The target was a PAC domain-containing protein from Sphingomonadaceae.

Target sequence: MVATLVAGLEFEFGRGAGEALARRFLEAEESDFLWDARVSERWLGAYESIDEEDFELDRVAIMGRLDGRWFVAVSIVDGDGNTHGVMGRRSFRSERQAREALAITR

Starting minibinder sequence: SEAIEREIRERKARLAALMEEPEGYLDLRAGTRDGGDREEYMRQARTAFDQMEEEFRALAALIEERARARQ

All structures were modelled, and whether a substitution strengthened, weakened or maintained binding was likewise computed rather than measured.

The first variant, D27L in helix 1 of the binder, ranked lower than the starting design, which remained the parent (the best design so far). Neither could be placed reliably on the target, so contacts could not explain the difference.

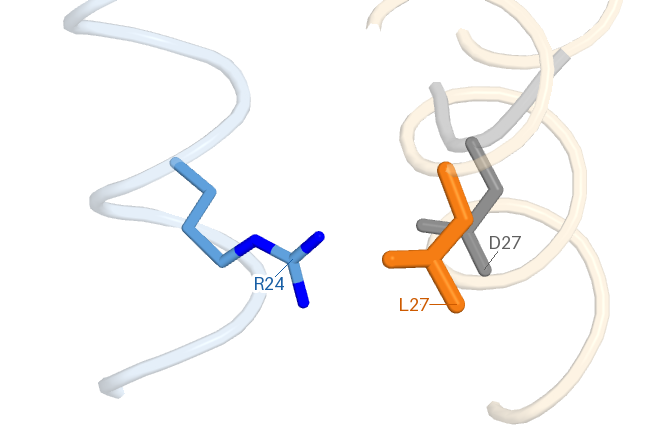
Binder substitution D27L near target Arg24, with the old side chain in gray, the new one in orange and the target in blue. In every panel, a dashed line is a polar contact in that particular model; a bond that most other predictions lack is treated as absent in the text.

R33M, in the loop between the helices, left predicted affinity about level and was not kept. The binding mode was still uncertain, leaving the role of either side chain unknown.

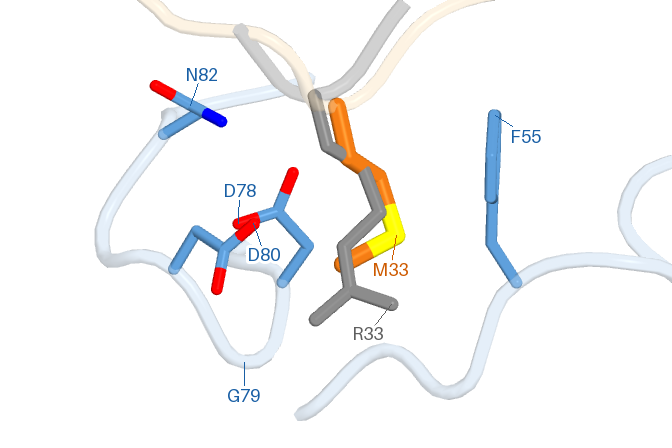
R33M with target Phe55, Asp78, Gly79, Asp80 and Asn82.

With I63R in helix 2, predicted affinity rose sharply. The binder now took up a well-defined position, in which its Arg63 formed a salt bridge with target Glu12. Isoleucine offers nothing to a carboxylate, whereas arginine brings a positive charge and hydrogen-bond donors on a long side chain, so this pairing probably helped to locate the helix. The variant became the parent.

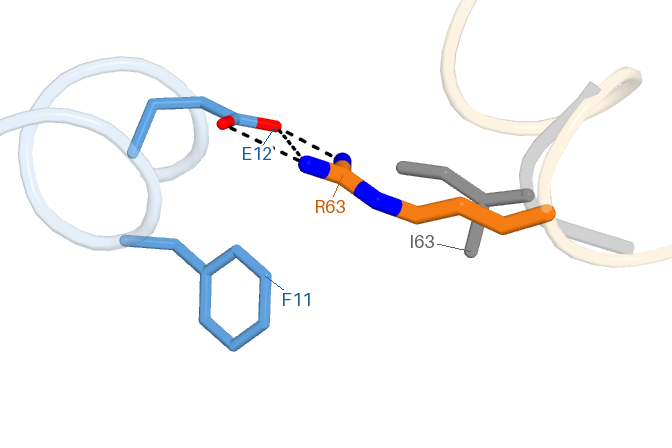
I63R with target Phe11 and Glu12, the earlier binder superimposed on the new pose.

E39R, near the other end of helix 2, was superior by the score and was carried forward. Binder Glu39 had lacked a consistent partner, while Arg39 formed a salt bridge with target Asp36. Reversing the charge plausibly suited this acidic part of the surface. Farther away, binder Leu15 shifted from target Leu9 to Glu12, and binder Phe56 gained packing against target Leu5 and Leu9.

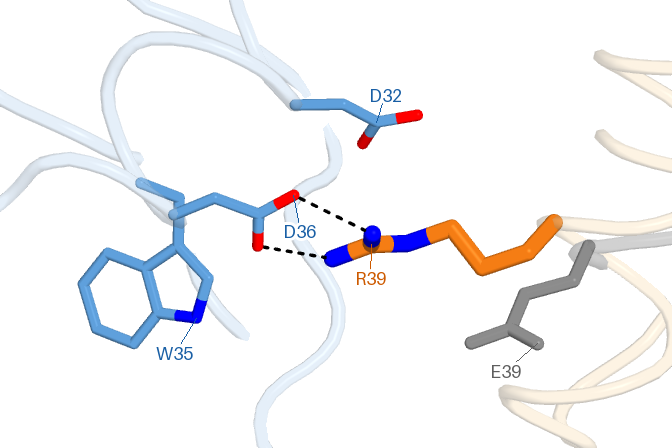
E39R with target Asp32, Trp35 and Asp36.

L26H in helix 1 ranked far lower than the parent. Binder Leu26 had rested against target Arg24 and Phe25, with a backbone hydrogen bond to that arginine; with histidine, the complex could no longer be modelled with confidence. A polar imidazole was presumably a poor replacement for leucine beside a phenyl ring and the aliphatic stem of an arginine. Leucine stayed.

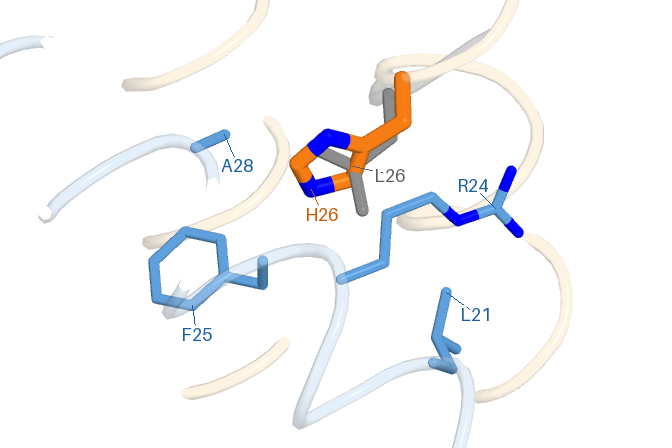
L26H with target Leu21, Arg24, Phe25 and Ala28.

When D27L was tried again on the current parent, predicted affinity fell steeply, and the variant was discarded. Binder Asp27 had made a salt bridge with target Arg24, but leucine found no lasting contact, and the backbone hydrogen bond from binder Leu26 disappeared too. Binder Glu23 paired with the arginine instead, apparently an inadequate replacement for the original arrangement.

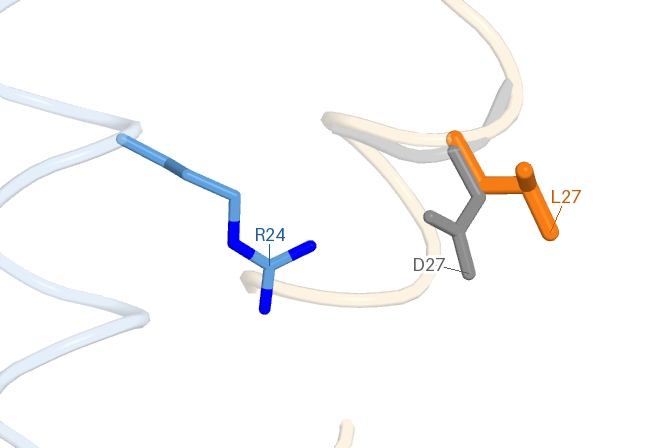
D27L beside target Arg24.

The combination of L26Q, D27E and R46T was far inferior by the score and was dropped. In the parent, binder Leu26 and Asp27 had engaged target Arg24, binder Leu26 and Arg46 had lain against target Phe25, and binder Arg46 had formed a salt bridge with target Glu29. The variant had no dependable binding mode. A polar residue at position 26 recalled L26H, although the loss could not be assigned to any one substitution.

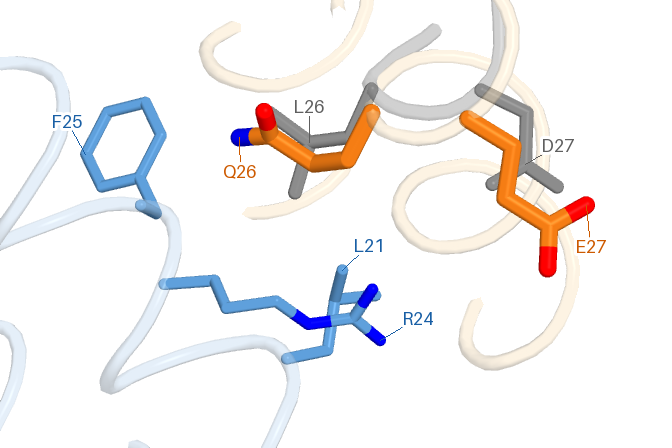
L26Q and D27E with target Leu21, Arg24 and Phe25.

Predicted affinity fell with F49Y in helix 2, so phenylalanine was retained. Both rings packed among target Leu5, Leu21 and Phe25. The tyrosine also hydrogen-bonded to the backbone of target Leu21, and binder Leu15 regained contact with target Leu9. These contacts alone did not explain the decline. One possibility is that the new bond failed to repay the cost of stripping water from a hydroxyl in nonpolar surroundings.

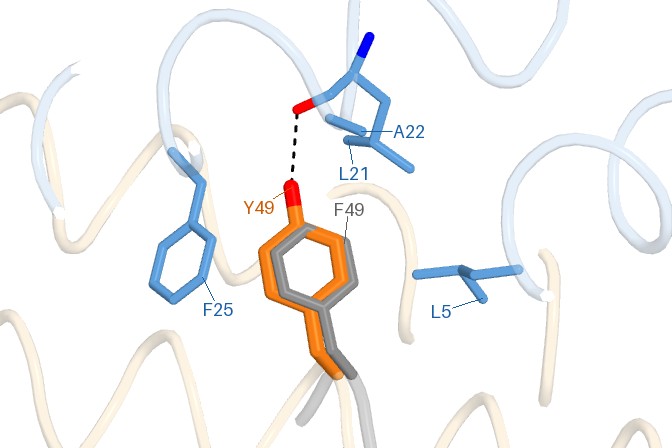
F49Y with target Leu5, Leu21, Ala22 and Phe25.

P22L in helix 1 ranked higher and became the parent. Proline had touched only target Leu21, whereas leucine reached Phe25 as well. Fuller coverage of this hydrophobic patch may have helped, as may the return of a backbone NH within a helix. Other contacts also shifted: binder Lys12, Leu15 and Glu23 gained packing against target Glu12, Leu9 and Leu21, respectively, while binder Leu15, Phe49 and Met52 lost it against target Glu12, Leu21 and Leu5.

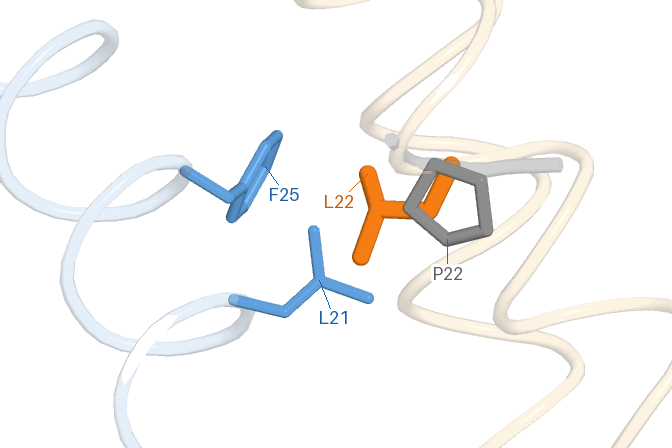
P22L with target Leu21 and Phe25.

The loop variant R33F was comparable by the score and was not adopted. Phenylalanine gave up the arginine's hydrogen bond to the backbone of target Asp54, but preserved both the packing against target Phe55 and the bond from its own backbone to target Asn82. Elsewhere, binder Met19 met target Leu21 and binder Arg39 met target Asp32. The charge at position 33 appeared dispensable, consistent with the earlier result for methionine.

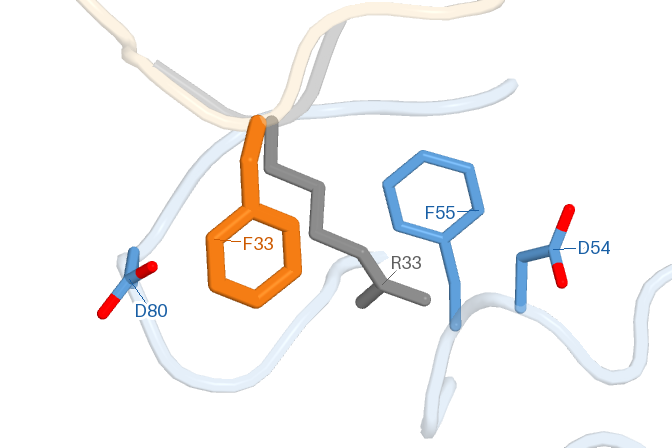
R33F with target Asp54, Phe55 and Asp80.

Together, K12Q, L26F and F49E ranked lower and were set aside. Binder Gln12 made only a hydrogen bond to target Glu12, where lysine had provided a salt bridge and packed against target Glu12 and Phe13. Binder Phe26 kept the leucine's contacts and added target Leu21. Binder Glu49 exchanged target Ala22 for Met1 while staying against Leu5 and Phe25. Placing a charge among these nonpolar residues was a likely cost, but its effect was not isolated. New salt bridges, from binder Glu23 to target Arg24 and from binder Arg33 to target Asp80, did not make up the difference.

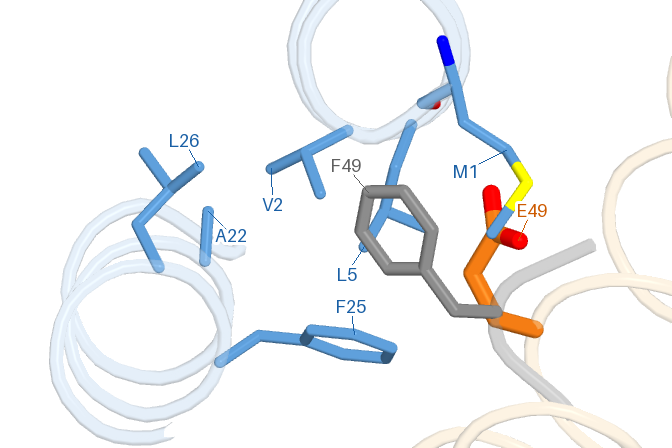
F49E with target Met1, Val2, Leu5, Ala22, Phe25 and Leu26.

Predicted affinity held roughly steady with L22W, and the parent was unchanged. Like leucine, tryptophan covered target Leu21 and Phe25. It also reached target Ala22, but binder Phe49 lost that same contact while gaining one with target Val2. The site thus seemed to have room for a larger hydrophobic group, which redistributed the packing without clear benefit.

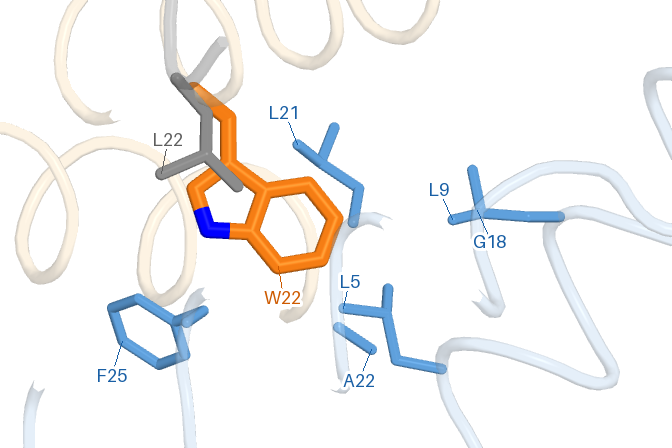
L22W with target Leu5, Leu9, Gly18, Leu21, Ala22 and Phe25.

A variant bearing E23F, M42N and L59H ranked far lower and was rejected. In the parent, binder Glu23 had lain against target Leu21, binder Met42 against target Phe25, Ala28 and Glu29, and binder Leu59 against target Glu12. No reliable complex emerged after the substitutions. Replacing two hydrophobic contact residues in helix 2 with polar ones offered a plausible cause, though a contribution from the new phenylalanine could not be excluded.

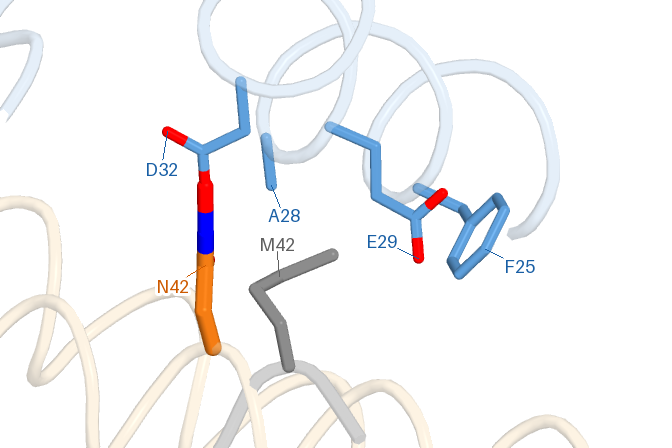
M42N with target Phe25, Ala28, Glu29 and Asp32.

R38L, early in helix 2, proved inferior by the score, and arginine stayed. Leucine still touched target Asn82 but could not reproduce the hydrogen bond to the backbone of target Thr83. The backbone bond from binder Arg33 to target Asn82 was also lost. Although binder Arg29 took up hydrogen bonding with target Thr83, the result suggested that this target loop was better served by a long donor side chain at binder position 38.

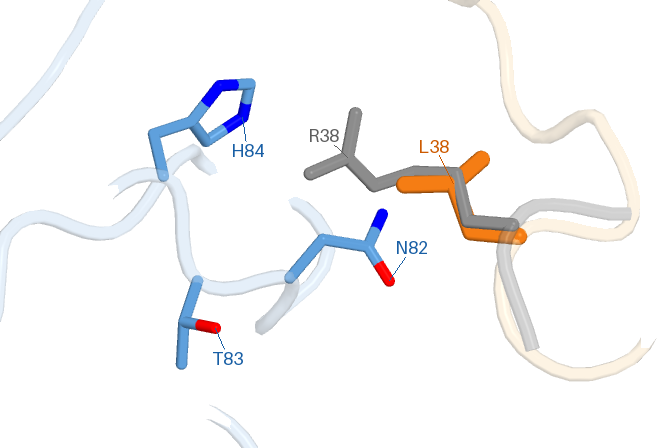
R38L with target Asn82, Thr83 and His84.

K12R, L15F and L59I jointly ranked about even with the parent and were not carried forward. Binder Arg12 preserved the salt bridge with target Glu12, trading the lysine's packing for a hydrogen bond to that residue's backbone. Binder Phe15 covered target Leu9 and Phe13 as leucine had, while binder Ile59 only grazed target Glu12, against which leucine had packed. Each substitution conserved charge or hydrophobicity, and small gains and losses may have cancelled.

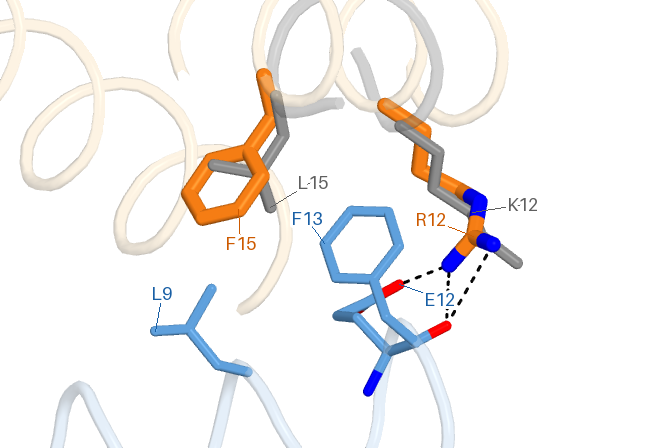
K12R and L15F with target Leu9, Glu12 and Phe13.

With R29K, A30E and F56L, predicted affinity rose, and all three were kept. Binder position 29 gave up a salt bridge with target Asp32, its lysine merely brushing target Ala28. Binder Glu30 formed a salt bridge with target Arg24, which alanine had scarcely reached. Binder Leu56 lay against target Leu5, Gly8 and Leu9, where phenylalanine had covered Thr4, Leu5 and Gly8. In addition, binder Leu15 gained target Glu12 and binder Phe49 gained target Leu26, while binder Leu26 lost its backbone hydrogen bond. Another carboxylate beside the target's arginine, a better fit at position 56, or both could have outweighed the losses; none of the substitutions was tested alone.

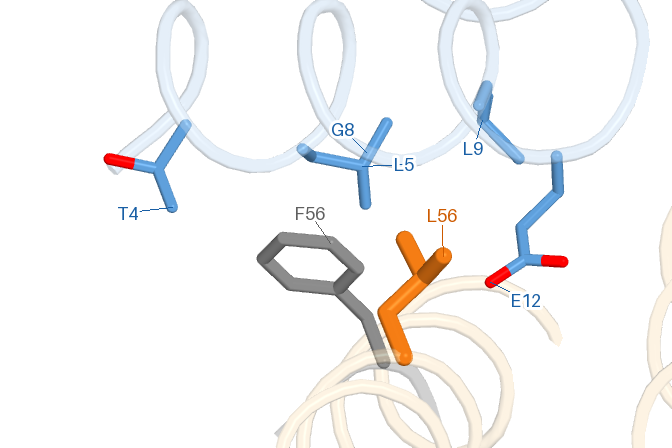
F56L with target Thr4, Leu5, Gly8, Leu9 and Glu12.

This variant was the best of the series. Carrying P22L, R29K, A30E, E39R, F56L and I63R, it ranked far higher than the starting design and had a confidently predicted interface.

Final sequence: SEAIEREIRERKARLAALMEELEGYLDLKEGTRDGGDRREYMRQARTAFDQMEEELRALAALREERARARQ

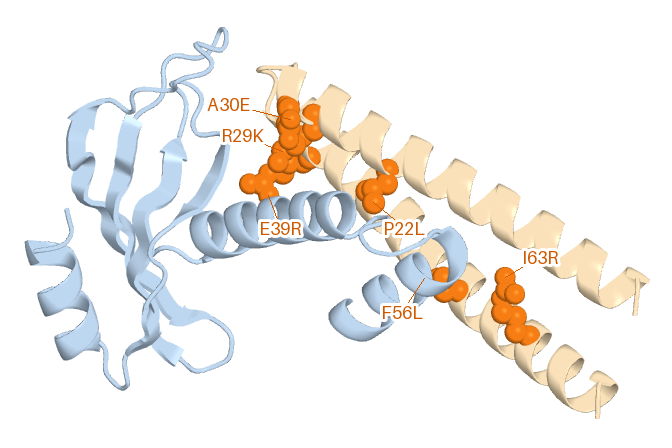
The final complex, with the target in pale blue, the binder in pale orange and the side chains that differ from the start as orange spheres.

The predictions favored a binder with a hydrophobic face spanning both helices. Binder Leu22, Leu26, Met42 and Phe49 gathered around target Phe25, while binder Leu15, Met19, Met52 and Leu56 extended the cover over target Leu5, Leu9, Phe13 and Leu21. Position 22 preferred leucine to proline and tolerated tryptophan. Polar groups were best avoided at positions 26 and 49, even when they added a hydrogen bond, and possibly at 42 and 59, where the evidence came only from a combined variant.

Around that face, the predictions favored complementary charges: arginine at binder positions 63 and 39 for target Glu12 and Asp36, and aspartate rather than leucine at binder position 27 for target Arg24. Binder Glu30 and Arg46 followed the same pattern with target Arg24 and Glu29, though neither was assessed in isolation. Near the target's loops, binder position 33 accepted an uncharged side chain, whereas position 38 fared better with a hydrogen-bonding arginine than with a leucine that offered packing alone.